The target is the uncharacterized protein slr1840 from Synechocystis sp.

Target sequence: MRQILIAPDSFKGTLSAGEVCQIALDVLAPEFDCVAHPLADGGEGTLEAIANNLDGQWQTVRVQGPLPDQTVDACYLWLPQEETAVIEMARASGLPLVPVGEHNPEIATSYGTGELITHAARRGAKQIQLAIGGSATNDAGLGLLMALGWQFLDSQGQSVGWGGQALGKVAEIIPPVLNAFPQVTVLCDVTNPFYGANGAAQVYAPQKGADPAMVQRLDQGLRHFARVVREFDGFEINFPRAGAAGGMGGGVAWALETKIESGFTAIAKLTQLEQAMAGCDLVITGEGCFDHQSPQGKVVGGVLELAKKINKPAIIVAGQCQLSQTVLPNVLKIFSLVGPDMPLEKALQHPQTALKKRLVQVKQYLIQSQN

Starting binder sequence: SEEKWEKLEEVEELARQIRHLARLIDYIARYLKKRGDKDAADKLRELAQRIRDLAEKFHETGNPEYLKQAAELVEEVAELIDEVLEKAEKTGDPRLAKGAEELAEQIEELAERLEK

Here is the predicted structure of the unmutated complex.
Amino acid sequence: MRQILIAPDSFKGTLSAGEVCQIALDVLAPEFDCVAHPLADGGEGTLEAIANNLDGQWQTVRVQGPLPDQTVDACYLWLPQEETAVIEMARASGLPLVPVGEHNPEIATSYGTGELITHAARRGAKQIQLAIGGSATNDAGLGLLMALGWQFLDSQGQSVGWGGQALGKVAEIIPPVLNAFPQVTVLCDVTNPFYGANGAAQVYAPQKGADPAMVQRLDQGLRHFARVVREFDGFEINFPRAGAAGGMGGGVAWALETKIESGFTAIAKLTQLEQAMAGCDLVITGEGCFDHQSPQGKVVGGVLELAKKINKPAIIVAGQCQLSQTVLPNVLKIFSLVGPDMPLEKALQHPQTALKKRLVQVKQYLIQSQN
Amino acid sequence: SEEKWEKLEEVEELARQIRHLARLIDYIARYLKKRGDKDAADKLRELAQRIRDLAEKFHETGNPEYLKQAAELVEEVAELIDEVLEKAEKTGDPRLAKGAEELAEQIEELAERLEK
Repeated sequence: MRQILIAPDSFKGTLSAGEVCQIALDVLAPEFDCVAHPLADGGEGTLEAIANNLDGQWQTVRVQGPLPDQTVDACYLWLPQEETAVIEMARASGLPLVPVGEHNPEIATSYGTGELITHAARRGAKQIQLAIGGSATNDAGLGLLMALGWQFLDSQGQSVGWGGQALGKVAEIIPPVLNAFPQVTVLCDVTNPFYGANGAAQVYAPQKGADPAMVQRLDQGLRHFARVVREFDGFEINFPRAGAAGGMGGGVAWALETKIESGFTAIAKLTQLEQAMAGCDLVITGEGCFDHQSPQGKVVGGVLELAKKINKPAIIVAGQCQLSQTVLPNVLKIFSLVGPDMPLEKALQHPQTALKKRLVQVKQYLIQSQN
Repeated sequence: SEEKWEKLEEVEELARQIRHLARLIDYIARYLKKRGDKDAADKLRELAQRIRDLAEKFHETGNPEYLKQAAELVEEVAELIDEVLEKAEKTGDPRLAKGAEELAEQIEELAERLEK
């Protein structure tokens, strides 16, 4: 019996990676031995994808939200066998938690994300995978670090407070009394530096609610903070990827000596994707891809590269297969949800039906190839 | 190999702890400088920088000689911390006393790790 690895990304906006796997199991498992391995790229659905692959314990913690007067119930995934916690910053400090008319990166804080890290450390985490997509903040991780015991004082010896507005006030840094923190790995796909024309404030603060004057203030705050950090211990914080999540990439790299990995790479390693794929005869992967302007293909691309590396044939199931027919040697066939028999509008309205229809076609293709 | 990965992680963890100790030393040095004790402040900052340099070399190479040299500097810091604690008691400076006590605790924890 041919063993098939089902290793998809979510079909964003329509189906989770776990739902894609379940539909594929329902269609294929009677004829084939299927193994579900839902994936993510460090963004939406990351915790759920990992929870589907590993024995994890959901931890729900009441923490500080992005707005100063806001608390939220945020969850993270505790993996006791791996001694690892997986945390999505957006669940505590994310833009979706802020009402649209109240978006303000000058006041939004990352403090709640630090509270999740503290909770995970007390739980015994030795490693933390920190997904930082979707943040509401431009505080360089200042709030996160304060929750971990760092103090940032102004010239009068008082706390600078929270938010991007606090960065320009920092005059003194006091490291925490705690002597160790878990090793933190940041899941990051952007390359922007800390400040400047391509930095966190100039590029990303507008979509978090900053007008042009605020963007300039935030960028100047980041520059000031970079100077204070350099004077404190010589660290140069303005490096590629440091601008991720409003400067979080730089702030935690400095303070916590974080590793930075792509989301896919970190998740693939944590869930042992290579080992799972080596045990299978064929891999099926896929993604929604209903919109050309989305970042694309990190999961699918990563799965295909791995499949090529270990000589496994692959089938792709995608929401919309555009023309660029770059044929990889190990890709047997590409199935598109959208086609003459399934227009885009219907596929978006009925994504489960569209996917099921294509997986039936995948099943027929595989039955024919067995002979 | 598994042994290589376990050793690399241990090196990274020890290097992180040594660099964190240097940050605490820098805090105390900056505080002493603001209070006008420039000689003690300059000495502590010099030691912190040497400790950071050794931590980086240890991290890069895994060579235990750099760890041994860092341990010697940590003991020198420990002697200075006793002086800082004595000064904090004489001046009644609770902030300095707390900082020095926290540094002393972390020095002891690190020393226990280094004996392994």

All structures and effects on binding described here were predicted by computer, not measured in a laboratory.

The first trial changed Gly99 to Phe in the binder's fourth helix, where the glycine had no consistent contact with the target. This variant was predicted to bind far better and became the best design so far. Phe99 rested against target Ile174 and Val177, suggesting that its ring covered a hydrophobic patch that glycine could not reach.

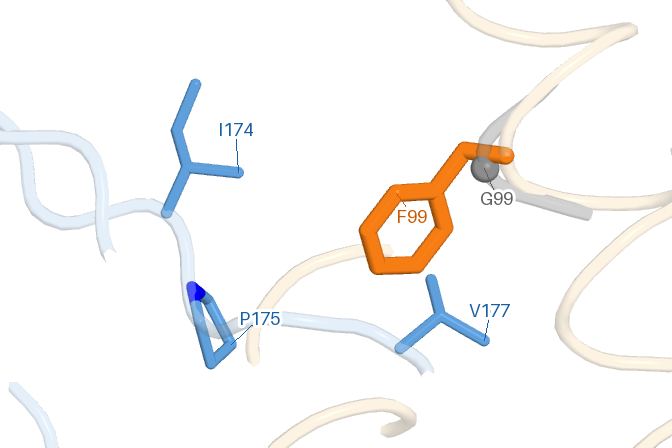
Gly99 to Phe, with the old residue in gray, the new one in orange, and target Ile174, Pro175 and Val177 in blue. Here and below, any dashes link polar atoms that lie close in one sampled model; the text goes by what most predictions agree on, which may be fewer bonds.

Farther along that helix, the second trial changed Gln106 to Met. The glutamine lay against target Val177. Predicted binding was about the same, so Gln106 stayed. Methionine touched the same valine, and its greater hydrophobicity apparently added little.

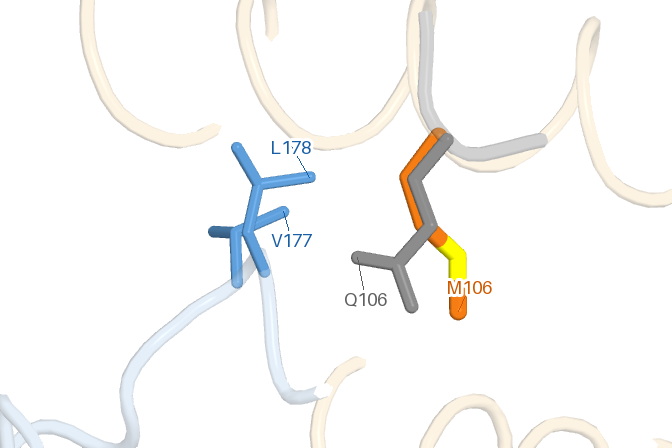
Gln106 to Met, beside target Val177 and Leu178.

The third trial changed Arg30 to Asn in the binder's first helix. The arginine leaned on target Phe232 and hydrogen-bonded to its backbone. The mutant was predicted to bind better, and Asn30 was kept. The asparagine only grazed Phe232, but binder Tyr27 now touched that residue and binder Arg45 bonded to its backbone. A shorter side chain may have made room for these neighbors.

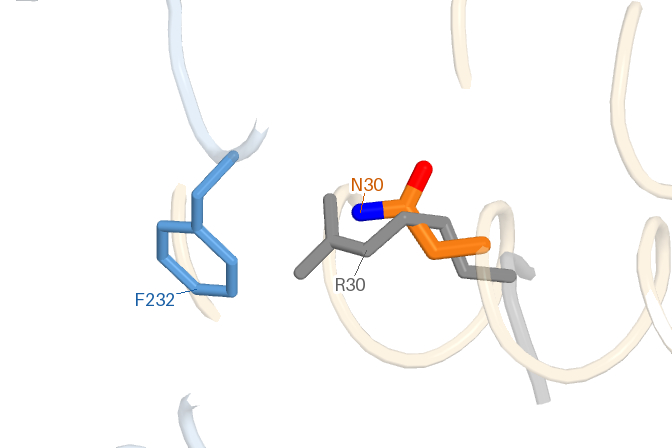
Arg30 to Asn, beside target Phe232.

In the fourth trial, the mutation was Arg23 to Tyr, also in the first helix. The arginine touched target Trp150, Pro175 and Phe232, formed a salt bridge with Asp233 and hydrogen-bonded to the backbone of Trp254. The variant was predicted to bind about equally well and was set aside. The binder sat differently, however, with Tyr23 against target Tyr111, Met146 and Trp162, so the tie said little about whether tyrosine suited the original site.

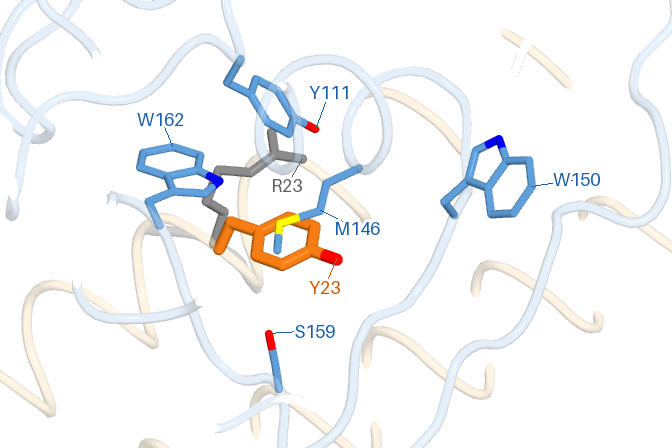
Arg23 to Tyr, with the earlier binder superimposed on the new pose, and target Tyr111, Met146, Trp150 and Trp162.

The fifth trial changed His20 to Phe, one helical turn away, where the histidine hydrogen-bonded to the backbone of target Pro176. Binding was predicted to be worse, and the mutation was dropped. Phe20 met target Leu178, Leu256 and Glu257, while binder Leu24 and Phe99 lost their contacts along the target's Ile174 to Val177 stretch. A ring unable to donate a hydrogen bond probably settled elsewhere and disturbed the surrounding packing.

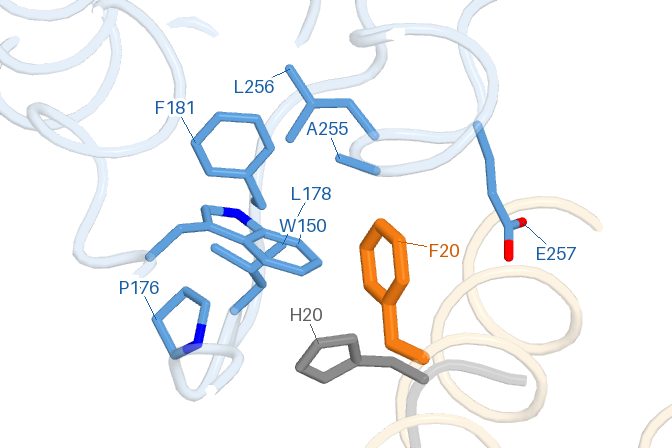
His20 to Phe, among target Pro176, Leu178, Leu256 and Glu257.

Arg23 to Val was the sixth trial, replacing the arginine that reached target Trp150, Asp233 and the Trp254 backbone. This design was predicted to bind far worse and was discarded. Valine still touched target Pro175 and Phe232 but made neither the salt bridge nor the hydrogen bond. It likely lacked both the reach and the charge for this site.

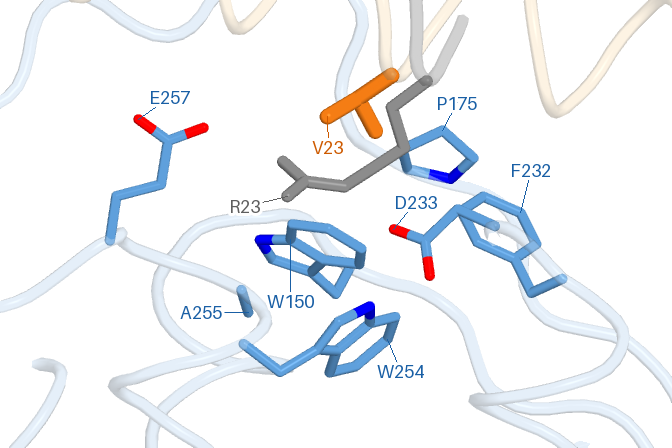
Arg23 to Val, with target Trp150, Pro175, Phe232 and Asp233.

The seventh trial changed His20 to Tyr, again replacing the binder's partner for the target Pro176 backbone. Predicted to bind slightly better, this became the best design so far. Tyr20 preserved the hydrogen bond, and binder Tyr27 gained one to target Glu172. Since tyrosine differs from phenylalanine only by a hydroxyl, the comparison suggested that this position favors a ring that can also donate a hydrogen bond.

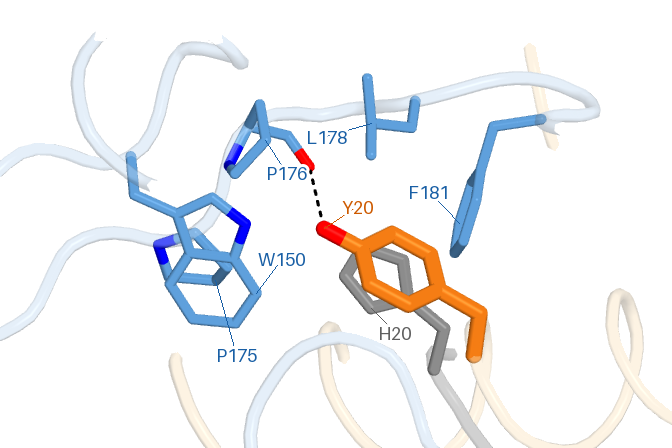
His20 to Tyr, near target Trp150, Pro176 and Phe181.

The eighth trial changed Arg23 to Glu. In the best design so far, the arginine lay against target Trp150 and Phe232, paired with Asp233 and Glu257, and bonded to the backbones of Trp254 and Ala255. The prediction was for far worse binding, so arginine remained. The binder could not be placed reliably, leaving no contacts to interpret, although repulsion from the two target carboxylates was a plausible cause.

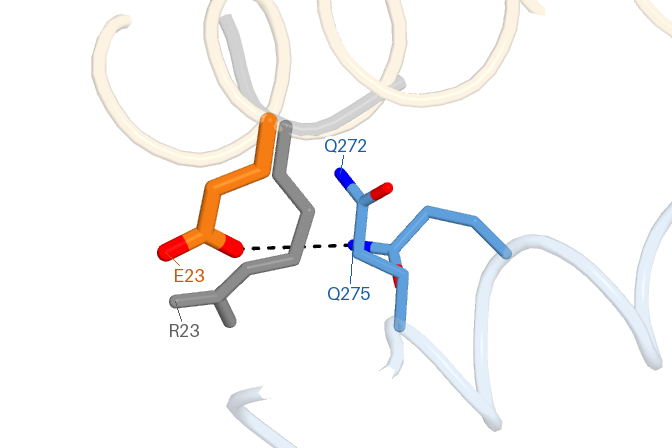
Arg23 to Glu, with the earlier binder superimposed on the new pose, and target Gln272 and Gln275.

The ninth trial, Arg23 to Met, started from the same aromatic, acidic and backbone contacts. It too was predicted to bind far worse and was not kept. Methionine retained the packing against target Trp150 and Phe232 but none of the polar interactions. Length and hydrophobicity alone therefore seemed insufficient here, pointing to a need for positive charge and hydrogen bond donors.

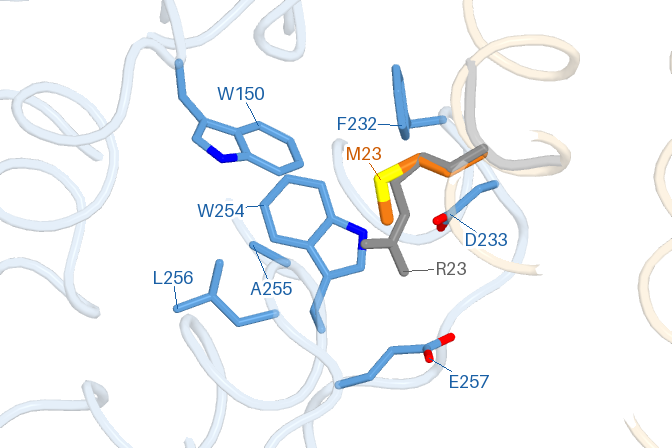
Arg23 to Met, with target Trp150, Phe232, Asp233 and Glu257.

The tenth trial combined Arg19 to Gly with Tyr31 to Asn, both in the first helix. Arg19 formed a salt bridge with target Glu257, while Tyr31 only brushed target Glu172. Predicted binding was essentially unchanged, and neither mutation was carried forward. Each new residue made only marginal contact with its predecessor's partner, and binder Gln17 picked up target Asn179 and Ala180. Those gains may have offset the lost salt bridge, but the two mutations' effects could not be separated.

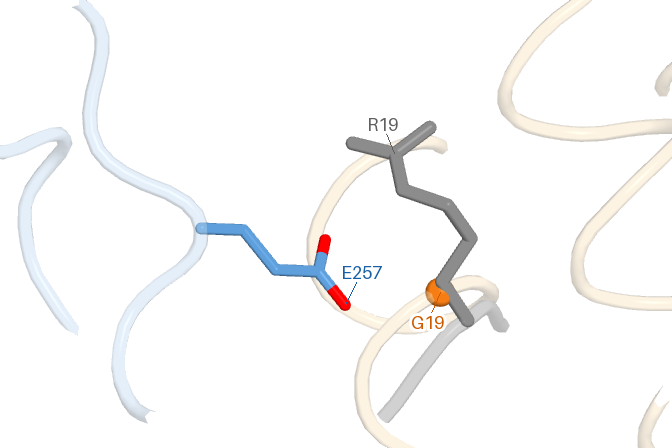
Arg19 to Gly, beside target Glu257.

The eleventh trial paired Arg23 to Lys with His59 to Glu. Arg23 still bridged target Asp233 and Glu257, whereas His59, in the binder's second helix, had no lasting target contact. The double mutant was predicted to bind far better and became the best design so far. Lys23 kept both salt bridges and the bond to the target Trp254 backbone, and it packed against Ala255 and Glu257 as well as Trp150 and Phe232. Its smaller charged tip may have fitted more snugly, but neither mutation was tested alone, so the gain belonged to the pair.

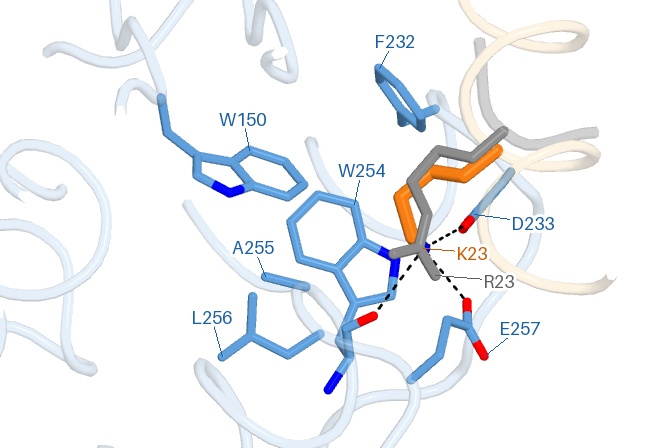
Arg23 to Lys, among target Trp150, Phe232, Asp233, Trp254, Ala255 and Glu257.

In the twelfth trial, Asp26 to Phe replaced a first-helix residue that sat against the similarly charged target Asp233. The variant was predicted to bind much as before, so Asp26 stayed. Phe26 touched target Phe232 and Asp233, but binder Phe99 lost contact with target Val177. Any relief of charge repulsion may have been canceled by that loss.

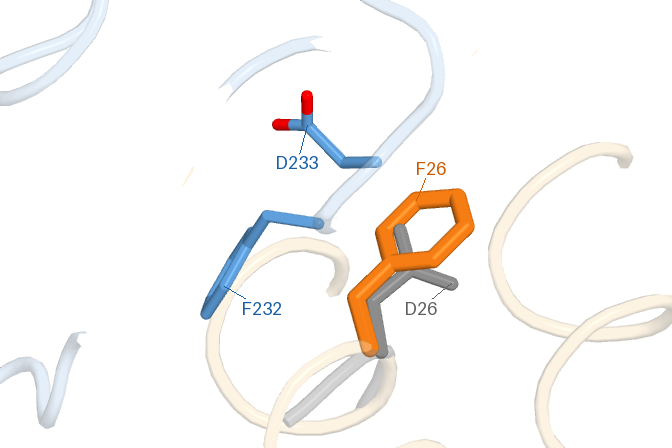
Asp26 to Phe, beside target Phe232 and Asp233.

The thirteenth trial changed Tyr20 to Lys. By then, the tyrosine rested on target Trp150 and Phe181 while bonding to the Pro176 backbone. Binding was predicted to be far worse, and tyrosine was retained. No dependable arrangement of the complex emerged. Lysine can donate hydrogen bonds, but a flexible, charged chain was presumably a poor substitute for a ring among aromatic neighbors.

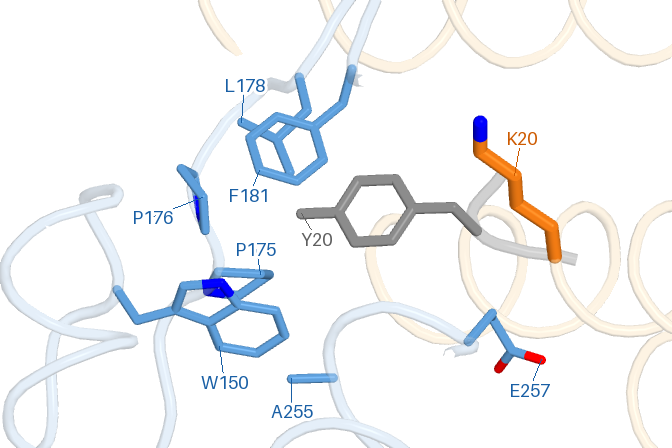
Tyr20 to Lys, with target Trp150, Pro176 and Phe181.

The fourteenth trial changed Tyr27 to Ile in the first helix, where the ring spanned target Ile174, Pro175 and Phe232. This variant was predicted to bind far worse and was rejected. Ile27 reached only Phe232, the binder shifted, and its Glu12 lost a salt bridge to target Lys259. The shorter, branched side chain probably could not span both hydrophobic patches.

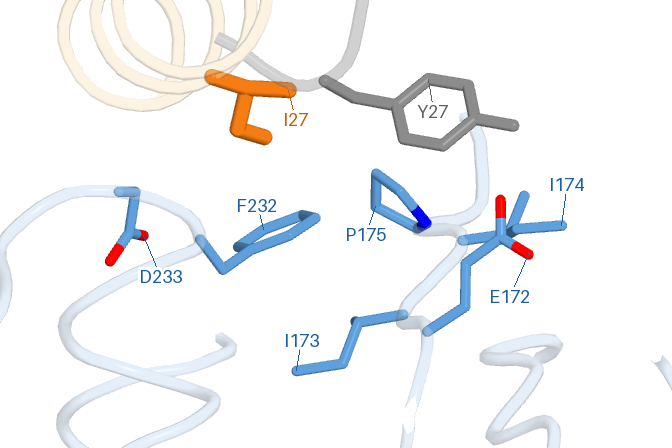
Tyr27 to Ile, near target Ile174, Pro175 and Phe232.

The best design overall came from the eleventh trial and was predicted to bind far better than the start. It carried Gly99 to Phe, Arg30 to Asn, His20 to Tyr, Arg23 to Lys and His59 to Glu.

Final binder sequence: SEEKWEKLEEVEELARQIRYLAKLIDYIANYLKKRGDKDAADKLRELAQRIRDLAEKFEETGNPEYLKQAAELVEEVAELIDEVLEKAEKTGDPRLAKFAEELAEQIEELAERLEK

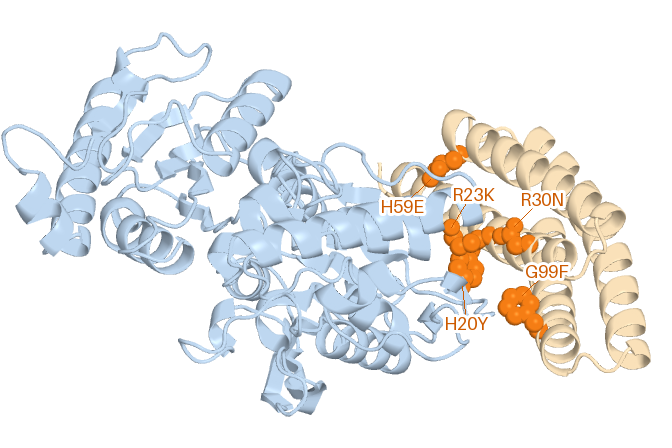
The whole final complex, with the target in pale blue, the binder in pale orange and the side chains that differ from the start as orange spheres.

Against this target, the predictions favor an interface carried by the binder's first helix and supported by its fourth. Binder position 23 favors a long, positive side chain that passes target Trp150 and Phe232 to reach Asp233 and Glu257. Position 20 favors a ring that can hydrogen-bond to the target Pro176 backbone. Aromatic residues at binder positions 27 and 99 suit the hydrophobic surface around target Ile174, Pro175 and Val177, and the compact Asn is preferred to Arg at position 30. Extra hydrophobicity at 26 or 106 brought no predicted gain. The substitutions to avoid, according to the predictions, are acidic or uncharged aliphatic residues at 23, Phe or Lys at 20, and a shorter branched residue at 27.